A tyrosine at the end of a largely hydrophobic helical stretch, edged with lysines and arginines, marks this site on the lipooligosaccharide biosynthesis protein LpsA from Pseudomonadota.

Target sequence: MLKNYVISLAHHSKRQSHIQQEFAKQHIPFTFFSAVTPDKNTQVAQRLAIDITKSVSSDTEIACFLSHVSLWQRCLDENLDYIGIYEDDIFLGQQFELLIRQTDVLQSQAIDILKLEKVSPRVHLAHPIVLPQSKRTIYELKSRHLGGAGYLLSHRACQYLLQYIRNLPQLEAVDVMLFDVGKYPKALPVYQLVPAIVIQEHHLLPQVALASSLQATRSQEIKRPLTGLQKIKREVLRATRPLYMTNITFE

Starting minibinder, 91 residues: SRLGPEDFRKVLESMPEEDAKSFLKMLGEPEDTSVDDLSDEEIEENFDQVMYALYGEDGDEILEEMAEKEGEEPLIKFLEALLKYAEKMNQ

The two are predicted to dock like this:
């Protein structure tokens, strides 16, 4: 059984109305989860057996982290096969219902951690798994792809991630700990859906212009002398990026 | 992606043997490890380690630590070989 939860503050009526419309268009049931507020951080952390004194994040980021972890625990408490976790400023892509109805396929392929969201235009992906009856492919995520606005977890992933988080020497933003896969290696592979089927509103803007601006800025800074290592690294990044990175689309 | 673990193997094979061995030692392999001694899994692990050093958030610190422990030269020689390989693939 799969349940979808949307993290939202109880009084954010415009965002909640938007989410109701998005899920209604897809014919997918969901439940709002009342977001943890910073004044509740200590109480919630104690209930979840998480030491937030290890966190380097702001109180607001800790609250966001605790909202996500509370839903990981809820997956266990409700004995779900999968939980869908979303933030309240997202759009859902085409045929979202078709994806959500394929939990048996996800289980048979051992897909425990599946990112649904597009944030960055470029990531490294490997080991494709084609979903039958869907026009999408699941890949192992091999590089950082931040953002926590839409993902699926299996029951096993929720058990694993709760233990994983409790054993970390330092805590930071939840999306970094989940989806910076190089910095936070896990015993369970992290997967990415392609095309992505979740996107936050502010990421609907063109990403190409931002990337070009950052590249131009770096080129101007490189006029100053660089070490030999810094010079060769810069050229390697320029030459390898189109070969190593894959553009992710949202549909 | 068009750049993967087998391309990493080919880059190492394109280098003088002693330079490739020195670089593999930097990555944590035993001294005198040849690229031919590595399994496909070991090649993928080394490739992922290198690409994290290049693209990862903490990558500059990792490259600095590698250079501090073993000197810059094996790292620069590998990166030059990788650059040459990547430029050829882009043509």
């Amino acid at each position: 059984m799969l349940k979808n939860y949307v993290i939202s503050l109880a009084h954010h009526s415009k965002r909640q109305s938007h989410i109701q419309q998005e899920f209604a268009k897809q014919h997918i049931p969901f439940t709002f989860f009342s977001a943890v507020t910073p004044d509740k951080n200590t109480q919630v952390a104690q209930r979840l057996a998480i030491d937030i004194t290890k966190s380097v994040s702001s109180d607001t980021e800790i609250a966001c982290f605790l909202s996500h972890v509370s839903l990981w625990q809820r997956c266990l408490d409700e004995n779900l096969d999968y939980i869908g976790i979303y933030e309240d400023d997202i759009f859902l892509g085409q045929q979202f219902e078709l994806l959500i109805r394929q939990t048996d396929v996800l289980q048979s392929q051992a897909i425990d951690i599946l990112k649904l969201e597009k944030v960055s235009p470029r990531v490294h992906l490997a080991h494709p798994i084609v979903l039958p009856q869907s026009k999408r492919t699941i890949y192992e995520l091999k590089s950082r792809h931040l953002g926590g606005a839409g993902y699926l977890l299996s029951h096993r992933a929720c058990q694993y991630l709760l233990q994983y988080i409790r054993n970390l020497p330092q805590l930071e933003a939840v999306d970094v700990m989940l989806f910076d896969v190089g910095k936070y290696p896990k015993a369970l592979p992290v997967y990415q859906l392609v095309p992505a089927i979740v996107i936050q509103e502010h990421h609907l803007l063109p990403q190409v212009a931002l990337a070009s601006s950052l590249q131009a800025t770096r080129s101007q800074e490189i006029k100053r002398p660089l070490t030999g290592l810094q010079k060769i690294k810069r050229e390697v990044l320029r030459a390898t990026r189109p070969l190593y990175m894959t553009n992710i689309t949202f549909e | 992606s068009r750049l993967g673990p087998e391309d990493f193997r080919k880059v190492l094979e394109s280098m003088p043997e002693e330079d490739a061995k020195s670089f593999l030692k930097m990555l944590g392999e035993p001294e005198d490890t040849s690229v031919d001694d590595l399994s496909d899994e070991e090649i993928e692990e080394n490739f992922d380690q290198v690409m994290y050093a290049l693209y990862g958030e903490d990558g500059d610190e990792i490259l600095e630590e590698m250079a501090e422990k073993e000197g810059e030269e094996p790292l620069i020689k590998f990166l030059e070989a990788l650059l040459k390989y990547a430029e050829k693939m882009n043509q």

All structures are computed, and each change in binding is a model's judgement of the interface rather than a measurement. Residues named below with numbers above 100 are the target's; the rest are the binder's.

## Mutant 1

Phe23 has no steady target contact, while Glu80 rests against Ile232. Are F23V and E80K bad news for binding?

Prediction: Yes, modelled binding suffers badly, and the starting sequence remains the working design. No reliable pose emerges. Lysine may be unwelcome beside this positively charged target helix, though neither swap is tested alone.

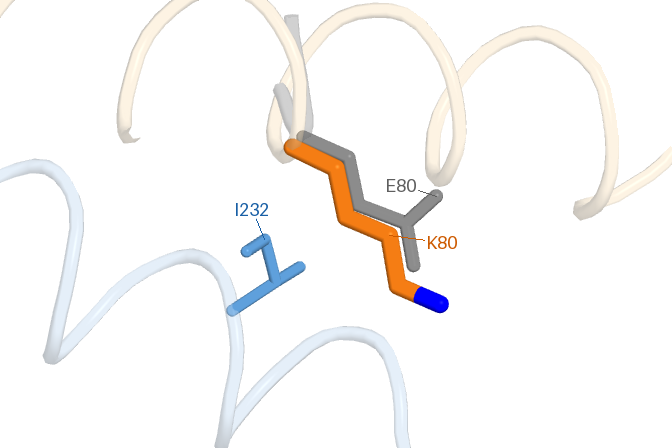
E80K laid onto the earlier pose beside Ile232, with the old side chain gray, the new one orange and the target blue. In every panel, a dashed line is a polar contact in that particular model; a bond that most other predictions lack is treated as absent in the text.

## Mutant 2

Glu44 hydrogen-bonds to His127 and forms a salt bridge with Lys142; Ala67 grazes Leu229. Are E44S and A67I likely to make the binder stickier?

Prediction: No, it is expected to be far less sticky. The model cannot place it with confidence, so there are no contacts to explain the drop.

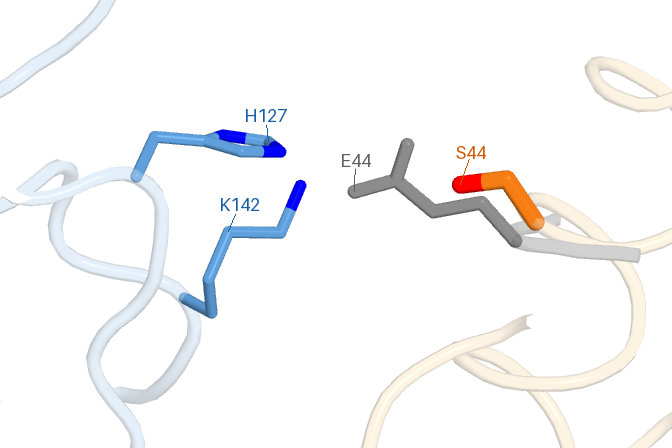
E44S with target His127 and Lys142.

## Mutant 3

Glu44 engages His127 and Lys142, and Glu80 touches Ile232. Do E44R and E80D make this binder stickier?

Prediction: No, it is computed to be about equally sticky, and neither swap is kept. Arg44 has no steady partner, Asp80 only brushes Ile232, and Asp48 loses its salt bridge to Lys142. This polar patch appears dispensable, which casts suspicion on A67I in mutant 2.

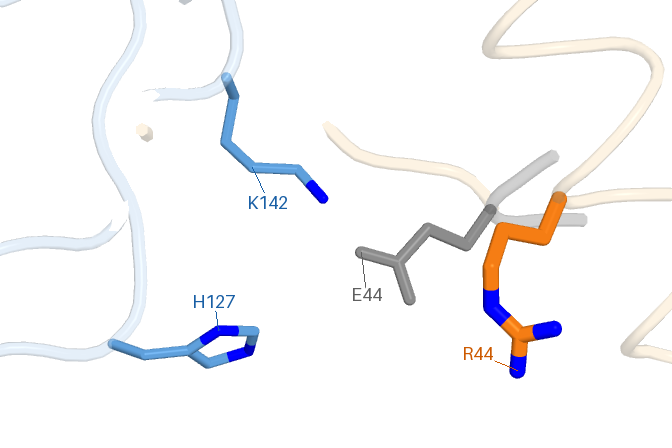
E44R with target His127 and Lys142.

## Mutant 4

Leu83 in binder helix 5 lies against Ile232, Glu235 and Val236, while Glu87 pairs with Arg238. What is the binding outcome of L83F and E87K?

Prediction: Greatly impaired binding in the model. Phe83 trades Ile232 for Ala239, and Lys87 loses the salt bridge. A poorly fitting ring, a positive charge near Arg238, or both could be responsible.

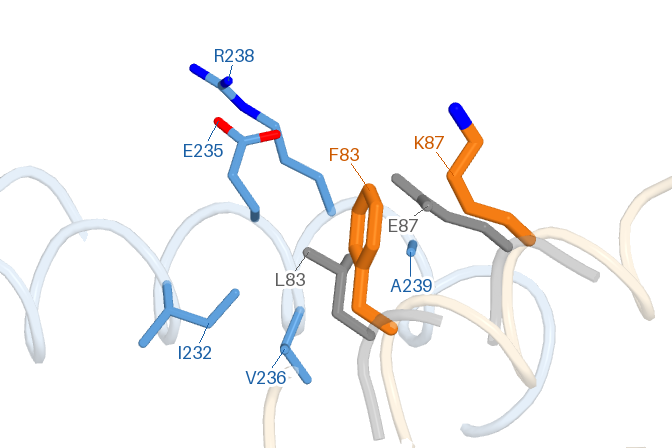
L83F and E87K with target Ile232, Glu235, Val236, Arg238 and Ala239.

## Mutant 5

Glu29 and Gln49 lack steady target contacts; Asn90 hydrogen-bonds to the Ala239 backbone and touches Leu243. Do E29M, Q49K and N90Q reduce affinity?

Prediction: No, they raise predicted affinity, and this becomes the working design. Gln90 keeps both contacts, Met29 and Lys49 gain none, and Ser1 loses two hydrogen bonds to the target backbone. The contacts do not explain the gain.

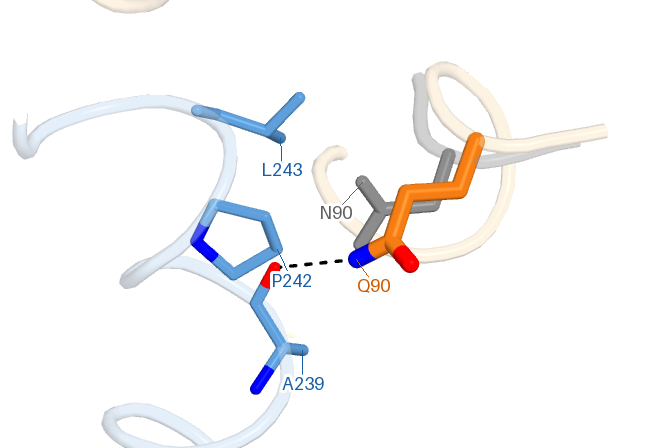
N90Q with target Ala239, Pro242 and Leu243.

## Mutant 6

Neither Phe23 in helix 2 nor Glu31 in a loop steadily touches the target. Do F23V and E31A spell trouble for binding?

Prediction: No, modelled binding rises, and both swaps join the working design. The new residues also stay off the interface, while Leu54 gains a backbone hydrogen bond to Lys233, so the effect may be indirect. Since valine is tolerated here, E80K looks the likelier culprit in mutant 1, although the backgrounds differ.

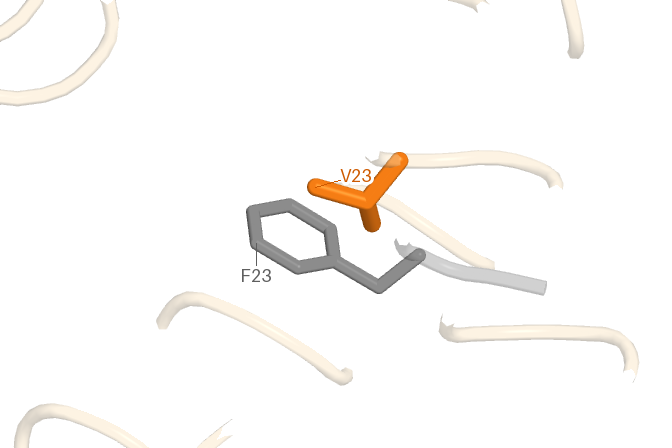
F23V, with no target residue near enough to draw.

## Mutant 7

In helix 5, Glu72 skims Leu229, and Leu79 sits against Ile232 and Val236. Are E72D and L79F likely to make the binder stickier?

Prediction: No, it is expected to be less sticky. Asp72 loses touch with the target, while Phe79 adds Leu229 to its partners. The ring reaches further but may fit less comfortably than leucine.

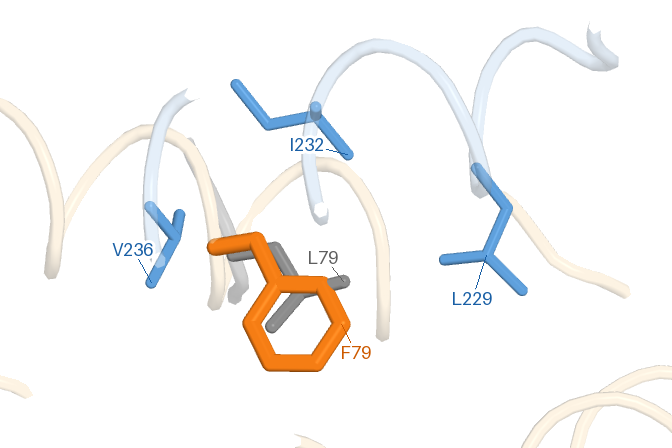
L79F with target Leu229, Ile232 and Val236.

## Mutant 8

Leu83 now contacts Glu235 and Val236, and Met89 leans on Leu243. Do L83K and M89I make this binder stickier?

Prediction: No, it is computed to be less sticky. Ile89 still meets Leu243; Lys83 forms a salt bridge with Glu235 but leaves Val236. A charge pair may be poor compensation for that hydrophobic contact.

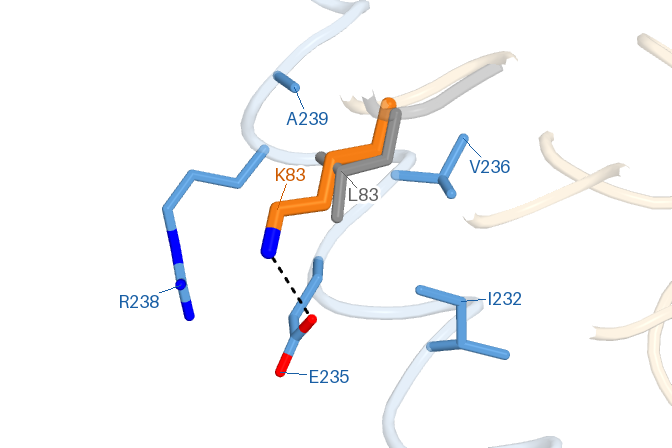
L83K with nearby target residues, including Glu235 and Val236.

## Mutant 9

Leu3 touches Thr240 and Leu243, with a backbone hydrogen bond to the latter. Ala53 grazes Lys233, and Glu57 pairs with Arg144 while lying near Asp180. How does binding fare with L3Y, A53Q and E57Y?

Prediction: Modelled binding is severely impaired. Tyr3 keeps the backbone bond but trades Thr240 for Tyr244, Gln53 makes a backbone hydrogen bond to Lys233, and Tyr57 lies against Arg144. Losing the salt bridge may matter, but the three effects cannot be separated.

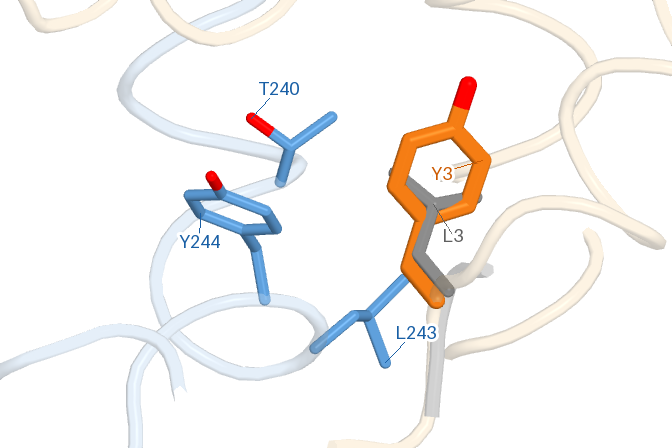
L3Y with target Thr240, Leu243 and Tyr244.

## Mutant 10

Tyr55 in helix 3 nestles against Leu237, Tyr244 and Met245, hydrogen-bonding to Thr240 and the backbones of Leu237 and Arg241. Leu63 in helix 4 rests on Lys233. Do Y55W and L63M reduce affinity?

Prediction: Yes, predicted affinity falls sharply. Trp55 keeps the hydrophobic neighbours but none of those hydrogen bonds, and Met63 adds Leu229. Tyrosine's hydroxyl plausibly supplies something a larger ring cannot, though L63M may contribute.

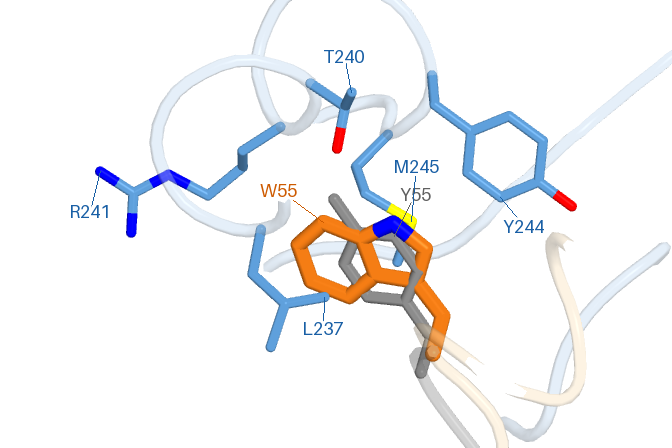
Y55W with target Leu237, Thr240, Arg241, Tyr244 and Met245.

## Mutant 11

Glu44 engages His127 and Lys142; Leu54 touches Val236 and has its backbone bond to Lys233. Are E44Q and L54Q bad news for binding?

Prediction: Yes, modelled binding suffers heavily, and no dependable pose is found. Because position 44 tolerates arginine in mutant 3, the likelier cause is polar glutamine replacing leucine beside Val236.

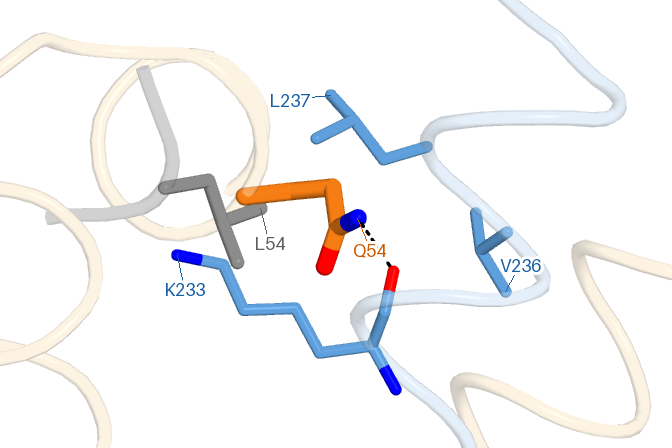
L54Q with target Lys233, Val236 and Leu237.

## Mutant 12

Leu63 lies along Lys233, and Glu87 now only brushes Ala239. Are L63V and E87D likely to make the binder stickier?

Prediction: No, it is expected to be far less sticky. Val63 touches Leu229 instead of Lys233, while Asp87 still brushes Ala239. Valine may be too short to cover the lysine's hydrocarbon stem, and both new residues generally favor helices less.

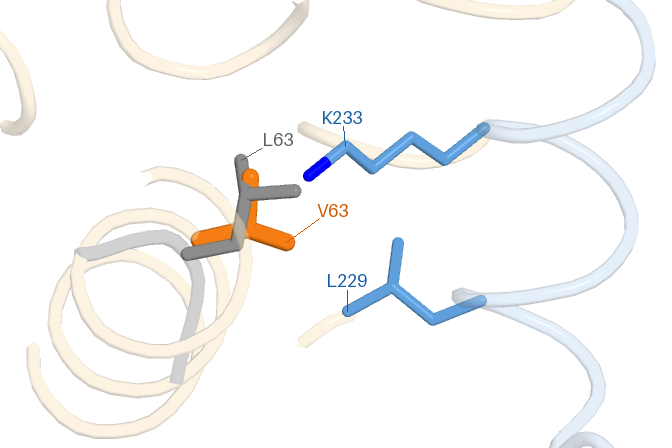
L63V with target Leu229 and Lys233.

## Mutant 13

Tyr55 makes its hydrogen bonds among Leu237, Tyr244 and Met245, and Glu80 touches Ile232. Do Y55V and E80W make this binder stickier?

Prediction: No, it is computed to be much less sticky. Trp80 keeps Ile232, but Val55 loses Met245 and the hydrogen bonds. Alongside mutant 10, this suggests that position 55 needs both ring and hydroxyl, though neither mutant isolates it.

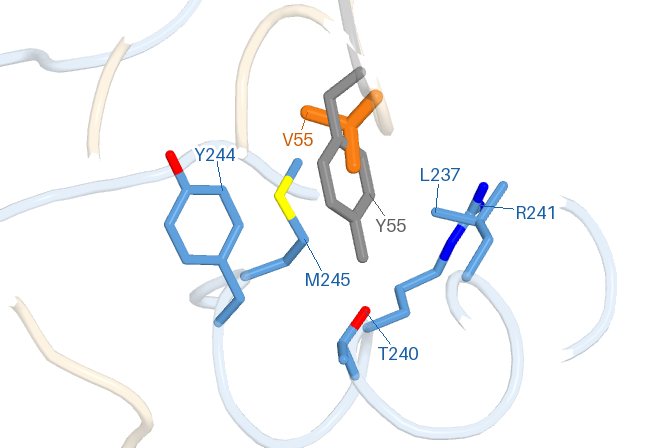
Y55V with target Leu237, Thr240, Arg241, Tyr244 and Met245.

## Mutant 14

Gly59 only just reaches Lys233, as Glu72 does Leu229. What is the binding outcome of G59F and E72R?

Prediction: Essentially unchanged binding in the model, so the working design stands. Both contacts remain glancing, suggesting room for bulk or a reversed charge at these edge positions.

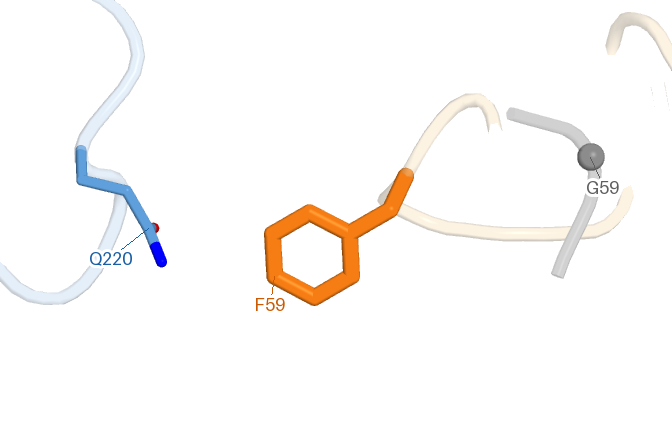
G59F with target Gln220, the old binder laid onto the new pose.

## Mutant 15

Glu57 pairs with Arg144, Leu63 meets Lys233, and Leu83 contacts Glu235 and Val236. Do E57Y, L63Y and L83V reduce affinity?

Prediction: Yes, they reduce predicted affinity. Tyr63 adds a hydrogen bond to the Leu229 backbone and Val83 adds Ala239, but Tyr57 touches Arg144 without a salt bridge. As in mutant 9, that loss may outweigh the additions.

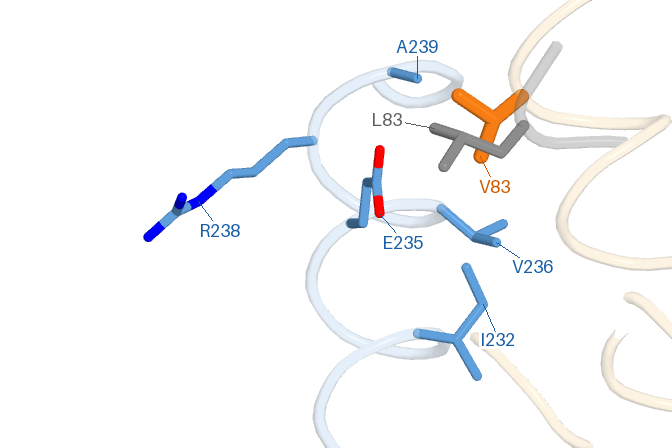
L83V with nearby target residues, including Glu235, Val236 and Ala239.

## Mutant 16

Lys25 in helix 2 and Gly56 in the loop after Tyr55 have no steady target contact. Are K25R and G56A bad news for binding?

Prediction: No, modelled binding rises, and both swaps are kept. Neither gains a target partner; Leu54 loses its contacts with Lys233 and Val236, and Tyr55 its bond to the Leu237 backbone. The contacts leave the gain unexplained, though alanine might stiffen the loop.

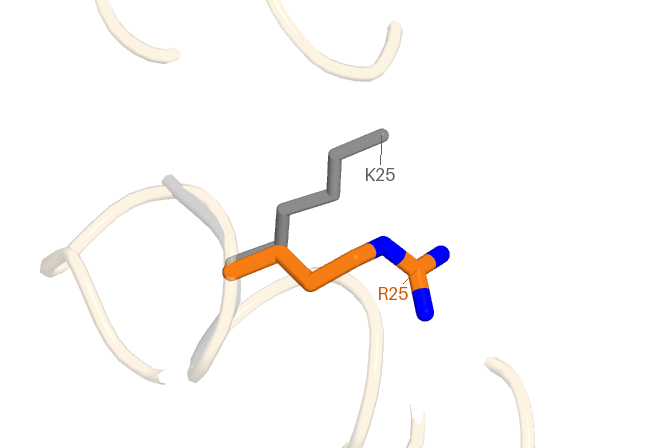
K25R, with no target residue near enough to draw.

## What the target wants

The best design is mutant 16, which carries F23V, K25R, E29M, E31A, Q49K, G56A and N90Q. It is predicted to bind far better than the start, with a confidently modelled interface.

Final sequence: SRLGPEDFRKVLESMPEEDAKSVLRMLGMPADTSVDDLSDEEIEENFDKVMYALYAEDGDEILEEMAEKEGEEPLIKFLEALLKYAEKMQQ

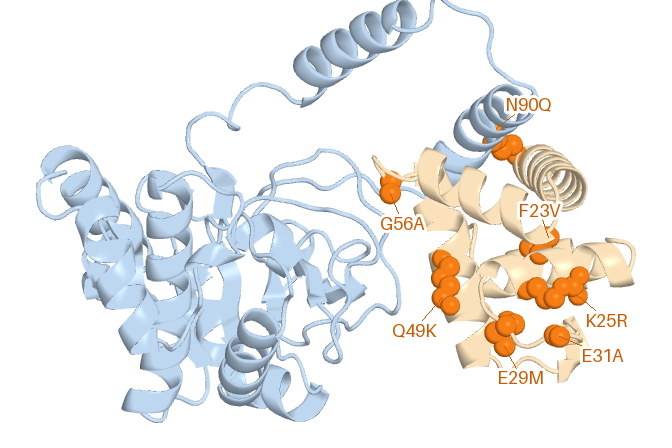
The final complex, with the target pale blue, the binder pale orange and side chains that differ from the start as orange spheres.

The predictions favor a tyrosine at binder position 55, set against Leu237, Tyr244 and Met245 and hydrogen-bonded to Thr240 and the Arg241 backbone. Along the target helix they favor leucines at 63, 79 and 83, supported by Leu75 and Leu82. Phe47 and Met51 cover Tyr244, while Leu3, Met89 and Gln90 surround Leu243. Glu57 and Asp60 supply negative partners for Arg144 and Lys233; the salt bridges to Lys142 seem less important.

The predictions argue against replacing Tyr55 or Glu57, resizing the leucines at 63, 79 and 83, making position 54 polar, or placing lysine at 80, 83 or 87, though each warning comes from combined swaps. The mutants they favor leave the central side chains intact and mostly change residues with no steady target contact.